# Shaping a minibinder's interface with proline racemase

Target, proline racemase: MIYDAENTFLWQKDVASVGTGGIDSDVVYLGKGDAVQPLWLAVTVSAPLSDDATVTVETSEKETMAGKKTLGTFTLAKGERKLAAKLPVGVLGYVRVHVAAASGTLGAAKMNAVLVLDTDL

Starting minibinder: GASEREIRRFMRRNFRRSRKLLRRYYRKLRKNPGDQKLFQKMKRLWRRQLRILRRKFPGVSHMELKLIMRKYVYQD

Predicted starting complex, target first:
Amino acid sequence: MIYDAENTFLWQKDVASVGTGGIDSDVVYLGKGDAVQPLWLAVTVSAPLSDDATVTVETSEKETMAGKKTLGTFTLAKGERKLAAKLPVGVLGYVRVHVAAASGTLGAAKMNAVLVLDTDL
Amino acid sequence: GASEREIRRFMRRNFRRSRKLLRRYYRKLRKNPGDQKLFQKMKRLWRRQLRILRRKFPGVSHMELKLIMRKYVYQD
């Protein structure tokens, strides 16, 4: 796995109290348009979650995420430790993820959400 | 547009101190991944340097600049 902090949405984020209202990640700048090479959203947790985690990819022309649009929504199922999903098309420049529990809270875990060039997590 | 060689030359001339700091932050984070303050310092420095590259090389895609900078920081 190749790390750089600029392609990281969440790093060792404590998600214990994350409920249905969810949390927003850091905003990552990718530039307008799609990359020549596909990017993957990799989401990992340090322990199995107590509920399904809904991971929504959002994009905007503005760093504030004003006027945001949803590019796609993915699920890290309860009990699973990782999710890999292709970054959807239509990036407007800035991207973030919104992470929420489906019905309760996600439970005691740390979460990483990163963009990678391959799915070898 | 500018070539990868031109961009690396620019970085060698202008980002030497930043490269040393980024490598130090990376090594420390490998030992203590949960250090949120250090992670944010590293992220802010990456973002600042990428902003400079984006202004200097506007014809190069931002993702290409990220990949070239990653090579420079960790592999050059």
């Amino acid at each position: 796995m190749i790390y750089d902090a600029e392609n990281t949405f969440l790093w060792q984020k404590d998600v214990a109290s994350v409920g249905t209202g969810g949390i927003d990640s850091d905003v990552v700048y990718l530039g307008k348009g799609d990359a020549v090479q596909p990017l993957w959203l990799a989401v990992t947790v340090s322990a199995p979650l107590s509920d399904d985690a809904t991971v929504t990819v959002e994009t905007s022309e503005k760093e504030t995420m004003a006027g945001k649009k949803t590019l796609g929504t993915f699920t890290l199922a309860k009990g699973e430790r990782k999710l890999a999903a292709k970054l959807p098309v239509g990036v407007l420049g800035y991207v973030r993820v919104h992470v929420a529990a489906a019905s309760g809270t996600l439970g005691a875990a740390k979460m990483n959400a990163v963009l990678v060039l391959d799915t070898d997590l | 547009g500018a070539s990868e060689r031109e961009i690396r030359r620019f970085m060698r001339r202008n980002f030497r101190r930043s490269r040393k700091l980024l490598r130090r932050y990376y090594r420390k984070l490998r030992k203590n991944p949960g250090d949120q303050k250090l992670f944010q310092k590293m992220k802010r420095l990456w973002r600042r340097q990428l902003r400079i590259l984006r202004r200097k090389f506007p014809g190069v895609s931002h993702m290409e600049l990220k990949l070239i900078m990653r090579k420079y920081v960790y592999q050059d």

All structures and binding effects described here are computed rather than measured, so they may be mistaken.

## Around the target's loop from D4 to T8

The first variant changes K to S at position 66, in the binder's helix 3, and predicted affinity stays about level. K66 rests against target E6 and hydrogen-bonds to N7 and the backbone of Y29. The short serine keeps only the N7 bond, while binder H62 picks up a bond to the Y29 backbone, which may compensate. The starting design remains the incumbent, the best design so far.

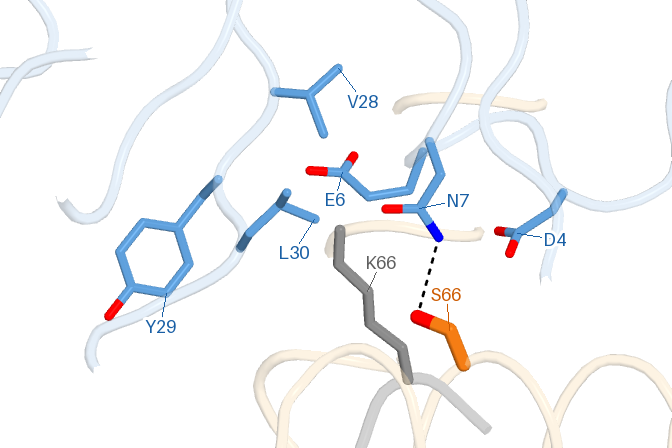
K to S at binder position 66 near target E6, N7 and Y29, with the old side chain gray, the new one orange and target residues blue. Dashes in these pictures mark polar contacts in a single prediction; only those that persist from model to model count as bonds in the text.

Next come two changes in helix 2, F to L at position 39 and R to M at position 54. Together they are expected to hurt. In the incumbent, F39 lies against target A5, T8 and W11, and R54 against target Y29. The variant cannot be placed reliably on the target, so its contacts are unknown and neither change can be singled out.

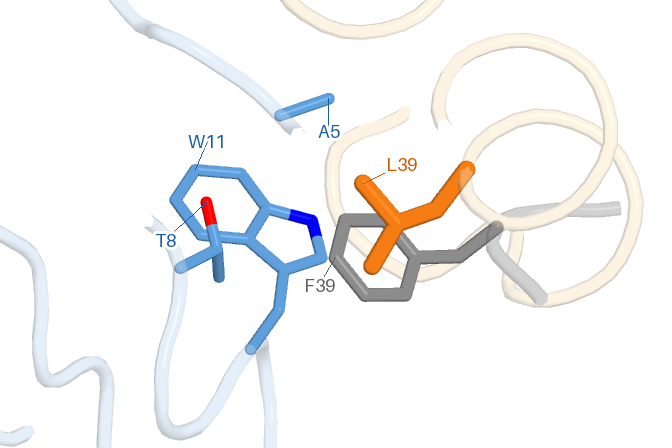
F to L at binder position 39, with target A5, T8 and W11.

With K to L at position 66, predicted affinity decreases. Leucine touches target N7 but cannot hydrogen-bond through its side chain. Binder H62 gains the same Y29 backbone bond as in the serine variant, so the comparison suggests that a polar partner for N7 matters more here than length or charge.

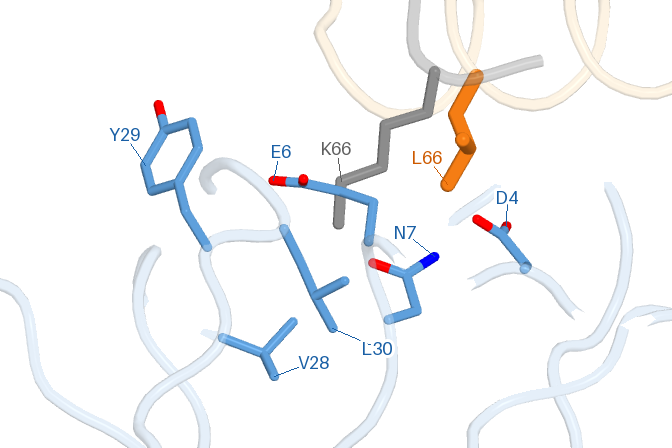
K to L at binder position 66, with target E6, N7 and Y29.

Changing Q to E at position 36, in helix 2, is expected to hurt. Glutamine hydrogen-bonds to the backbone of target W11 and Q12, whereas glutamate finds no lasting contact, and binder K43 also loses its bond to the target T8 backbone. Glutamate is similar in shape but lacks the amide's hydrogen-bond donor, and its negative charge may sit poorly near this acidic target.

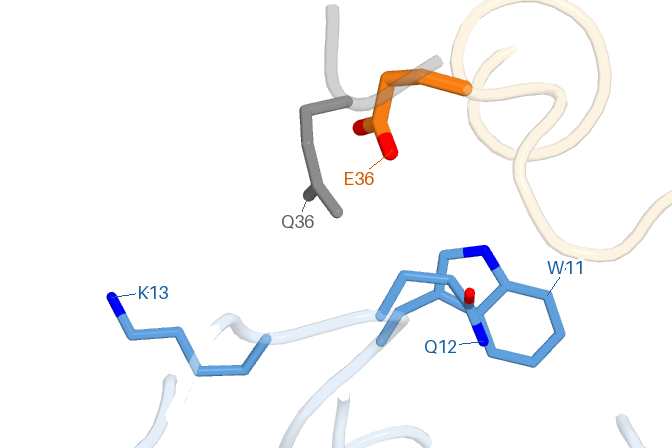
Q to E at binder position 36, with target W11 and Q12.

Predicted affinity decreases for W to R at position 46, also in helix 2. The tryptophan lies against target D4, and arginine turns that contact into a salt bridge. Binder H62 and K66 gain bonds to the target backbone, but binder Q36 loses its bond to target Q12 and K43 its bond to T8. A flexible, solvent-exposed charge pair may be a poor trade for a broad, rigid ring.

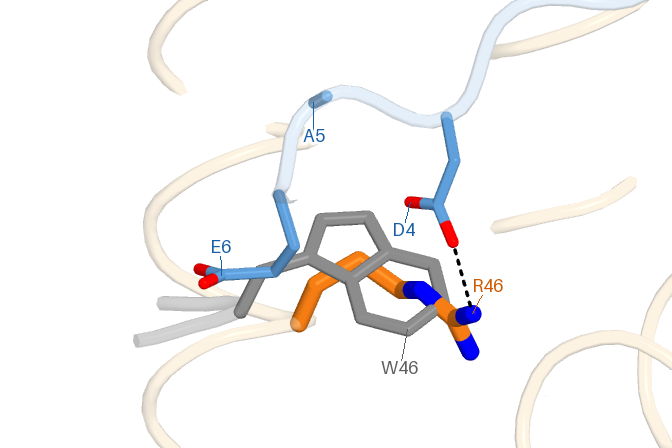
W to R at binder position 46, with target D4, A5 and E6.

## Along helix 2, from target W11 to Y29

Combining F to Q at position 39 with L to M at position 50 brings a large decrease in predicted affinity. A polar amide replaces the ring that covers target A5, T8 and W11, and a more flexible chain replaces the leucine beside target E6. No dependable bound structure emerges. Both variants that remove F39 fare poorly, which hints that the ring matters, although each carries a second change.

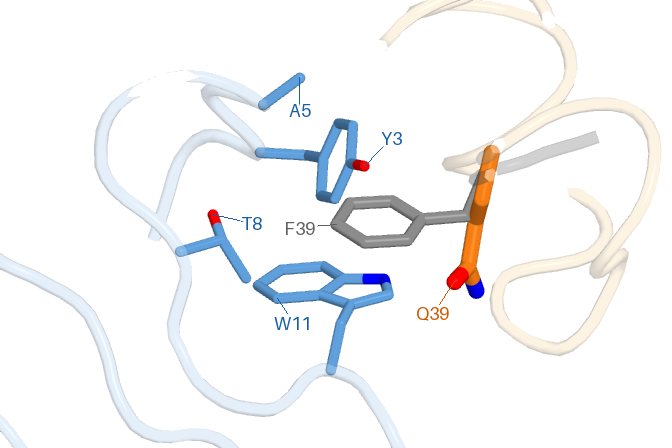
F to Q at binder position 39, with target A5, T8 and W11.

The next variant changes Q to W at position 36 and R to W at position 54, with little effect on predicted affinity. W36 trades glutamine's backbone bonds for packing against target W11, and W54 lies against target Y29 as arginine did. Elsewhere, binder Y26, H62 and M63 gain hydrogen bonds, while K43 loses its bond to target T8 and H62 leaves target L30. Gains and losses may cancel, so the incumbent stays.

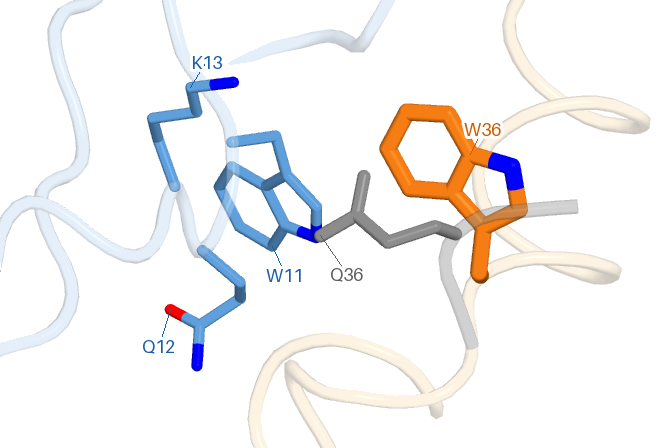
Q to W at binder position 36, with target W11 and Q12.

K to A at position 43 together with R to H at position 47 is expected to hurt greatly. In the incumbent, these helix 2 residues form salt bridges, K43 with target D26 and R47 with target E6, and bond to the target backbone at T8 and V27 respectively. The variant's placement is too uncertain to read contacts from. Removing long, positive side chains from an acidic surface is a plausible cause, but their shares cannot be separated.

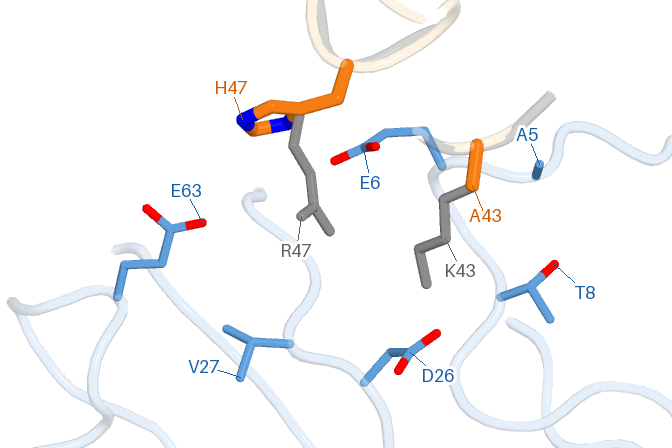
K to A at binder position 43 and R to H at position 47, laid onto the earlier design's pose, with target E6, T8, D26 and V27.

## The target's patch around Y29 and L30

M to L at position 63, in helix 3, leaves predicted affinity essentially unchanged. Methionine touches target L39, while leucine also reaches L30 and A35, and binder R70 gains a salt bridge with target D118. The wider contact brings no evident benefit, and the change is not kept.

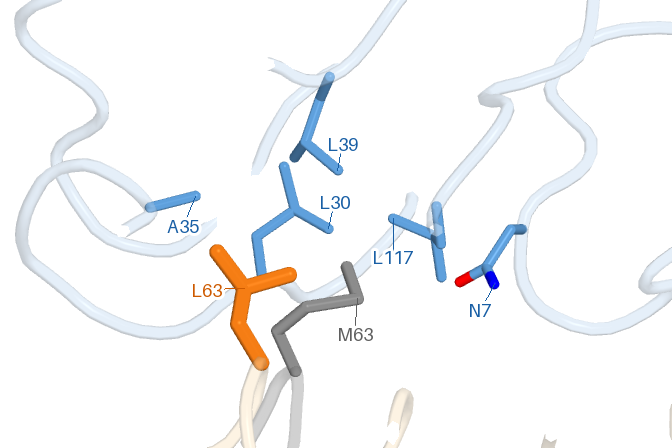
M to L at binder position 63, with target L30, A35 and L39.

On its own, R to L at position 54 decreases predicted affinity. The arginine lies against target Y29, and the leucine variant yields no trustworthy pose. Arginine and tryptophan both offer a flat group to set against a tyrosine ring, which leucine and methionine lack. That could explain the pattern here, though tryptophan and methionine appear only alongside other changes.

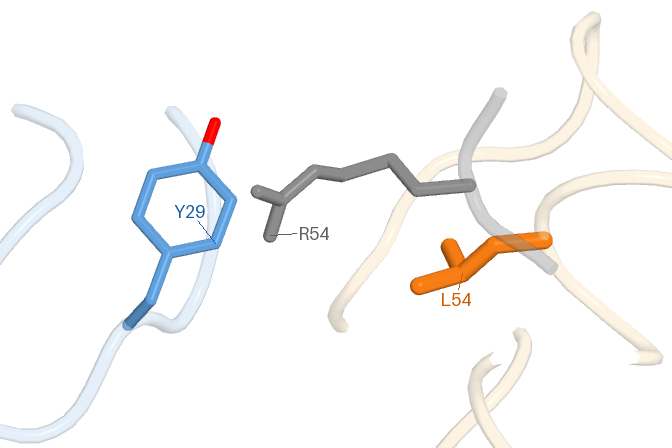
R to L at binder position 54, with target Y29.

Pairing R to K at position 55 with M to I at position 63 produces a large increase in predicted affinity. Position 55, in helix 2, makes no sustained target contact with either residue. At position 63, isoleucine settles against target L30, where methionine touched L39. Binder R51 gains a salt bridge with target E63, and binder K43 and K66 gain packing against target E6 and N7 respectively. The compact, branched isoleucine may seat the helices better, but neither change is tested alone. Both are carried forward in the new incumbent.

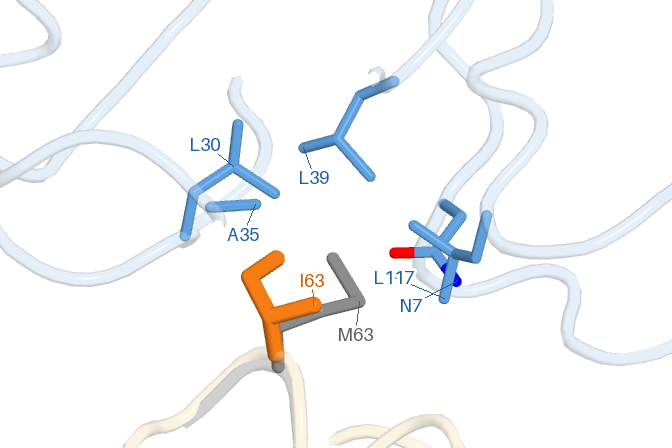
M to I at binder position 63, with target L30, A35 and L39.

## The loop before helix 3 and the charged contacts

S to D at position 61, in the loop leading into helix 3, is expected to help. Neither residue holds a contact with the target, so contacts do not explain the gain. Aspartate often stabilizes the start of a helix and might do so here. This variant becomes the incumbent.

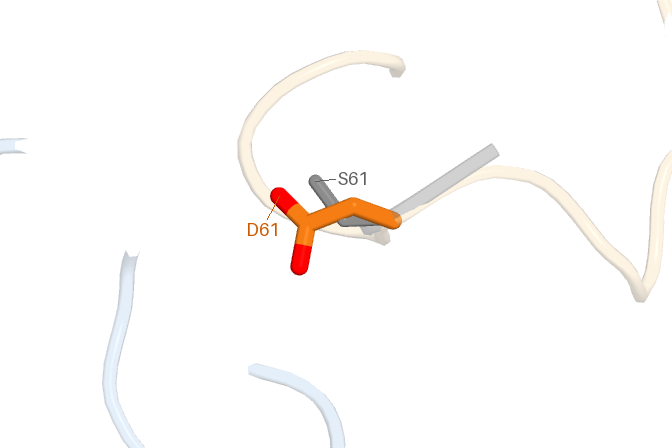
S to D at binder position 61, with no target residue close enough to be drawn.

Predicted affinity decreases sharply with R to K at position 51 plus K to R at position 66. K51 only grazes target E63, with which arginine formed a salt bridge. R66 shifts its salt bridge from target E6 to D4 and loses the hydrogen bond to N7, though it still touches N7 and bonds to the backbone of E6 and Y29. Binder R47 gains a bridge to target E6, and R54 loses its hydrogen bond to target Y29. Changes that conserve charge can still rearrange a polar network.

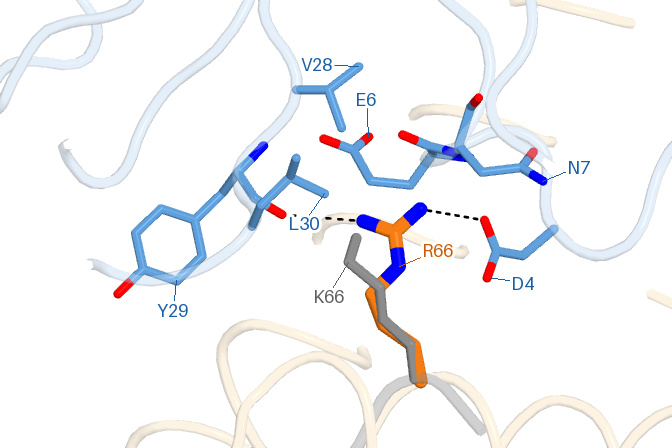
K to R at binder position 66, with target D4, E6, N7 and Y29.

For Q to R at position 40, in helix 2, predicted affinity increases. Glutamine scarcely reaches target D26, whereas the longer, positive arginine forms a salt bridge with it. No other contact shifts, so this probably adds an attraction without disturbing existing ones. R40 joins the incumbent.

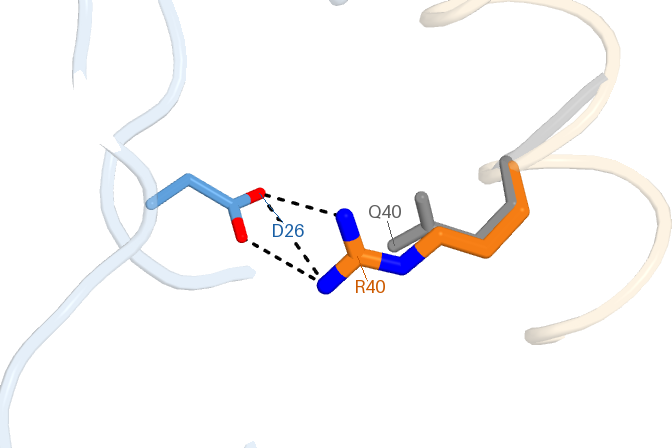
Q to R at binder position 40, with target D26.

The following variant changes P to L at position 33 and R to K at position 47, and is expected to make little difference. L33, in the loop before helix 2, keeps proline's backbone bond to target W11 and adds side-chain packing against it. K47, like the arginine in the incumbent, touches target E6 and forms a salt bridge with target E63. The existing contacts survive, and the incumbent is retained.

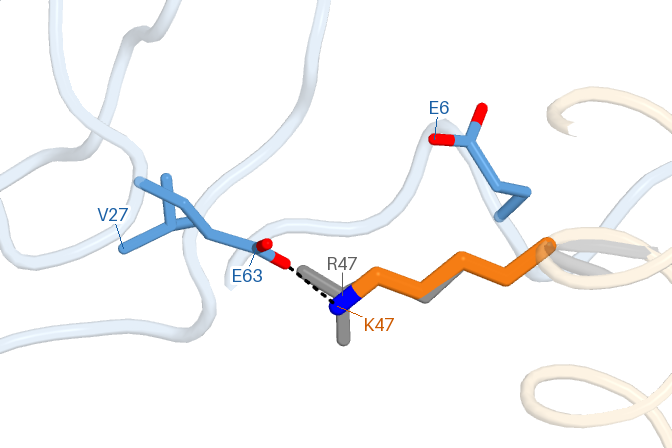
R to K at binder position 47, with target E6 and E63.

R to Y at position 51 also leaves predicted affinity about where it was. Tyrosine gives up the salt bridge with target E63 and finds no stable replacement. That bridge seems dispensable, perhaps because binder R47 also pairs with target E63. This casts suspicion on R66 in the earlier pair of changes at positions 51 and 66, without proving it responsible. R51 stays.

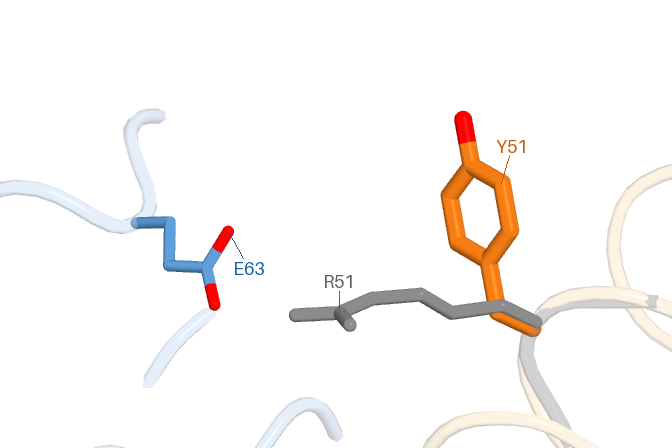
R to Y at binder position 51, with target E63.

## Where helices 2 and 3 meet the target

Changing H to K at position 62, in helix 3, is expected to hurt substantially. Lysine still lies against target Y29 and L30, but helix 2 suffers: binder K43 loses its bond to the target E6 backbone, R51 its bridge to target E63, and R54 its bond to target Y29. The compact histidine ring may hold an alignment that a flexible, charged chain cannot.

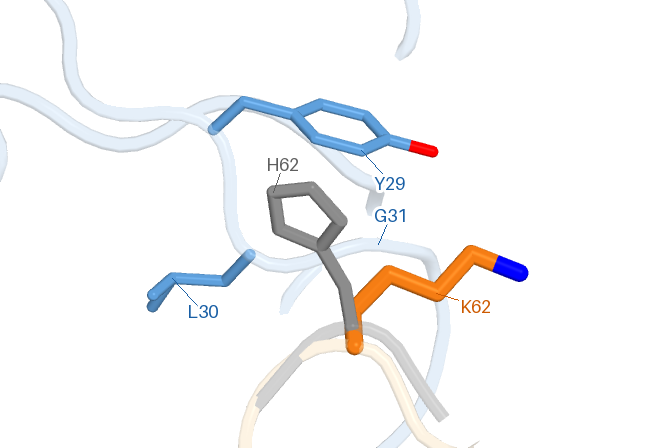
H to K at binder position 62, with target Y29 and L30.

A steep decrease in predicted affinity follows I to F at position 63. The incumbent's isoleucine touches target L30 and L39, and phenylalanine reaches L117 as well. However, binder K43 loses its bond to the target E6 backbone, K66 loses its packing against target N7, and R47 switches its bridge from target E63 to E6. The ring may be too bulky for a site that accepts methionine, leucine and isoleucine.

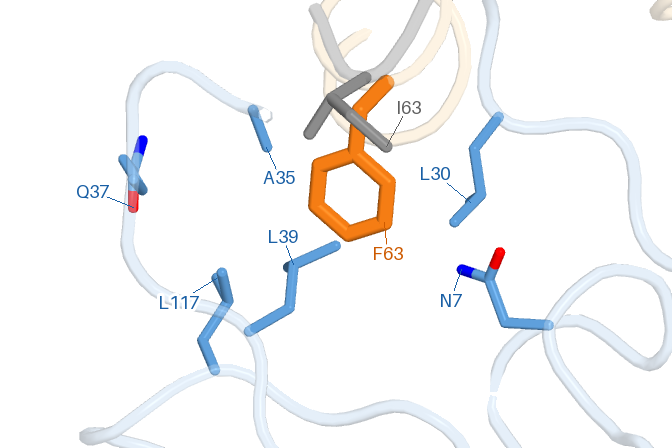
I to F at binder position 63, with target L30, L39 and L117.

With K to N at position 43, predicted affinity decreases greatly. Lysine bonds to the backbone of target A5, E6 and T8 and forms a salt bridge with D26, while asparagine merely touches A5. It apparently lacks the reach and charge to tie these groups together. This isolates a role for K43 that the earlier alanine variant could only suggest.

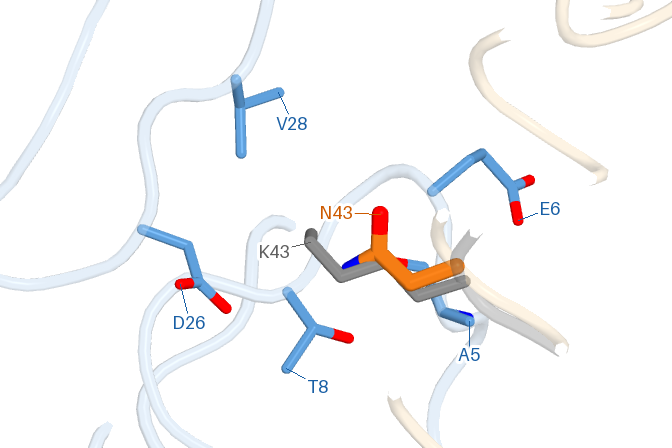
K to N at binder position 43, with target A5, E6, T8 and D26.

## What the target asks of a binder

The best design carries Q to R at position 40, R to K at position 55, S to D at position 61 and M to I at position 63. Its predicted affinity is far higher than the starting design's, and its interface is modelled with confidence.

Final minibinder: GASEREIRRFMRRNFRRSRKLLRRYYRKLRKNPGDQKLFRKMKRLWRRQLRILRKKFPGVDHIELKLIMRKYVYQD

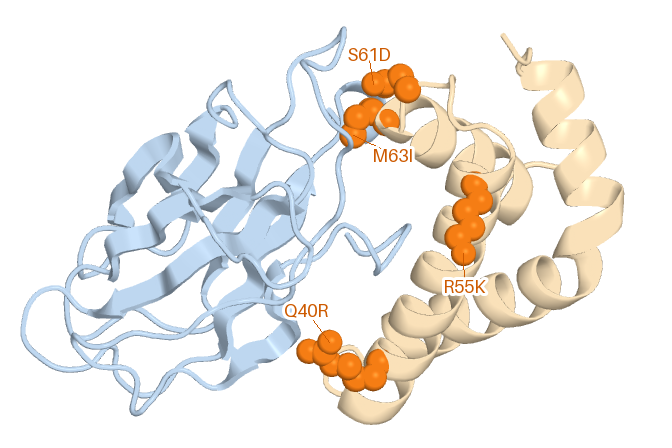
The whole final complex, with the target pale blue, the binder pale orange and the side chains that differ from the start as orange spheres.

The predictions favor long, positive side chains facing target D26: binder K43, which also grips the target backbone, and R40 beside it. Binder position 47 appears to accept arginine or lysine, while the charge at 51 seems optional. At binder position 66, they favor a polar residue that bonds to target N7.

Shape matters around these polar contacts. The predictions favor binder W46 against target D4, H62 against target Y29 and L30, a flat-ended side chain such as R54 against target Y29, and probably F39 against target W11. Binder position 63 suits a medium-sized aliphatic residue, with isoleucine best when accompanied by K55. Binder D61 is favored despite having no steady target contact.

The computed results argue against glutamate at binder position 36, a short residue at 43, arginine at 46, leucine at 54 or 66, lysine at 62 and phenylalanine at 63. A new contact is not enough in these predictions, especially when it comes at the expense of the bonds between binder K43 and the target backbone.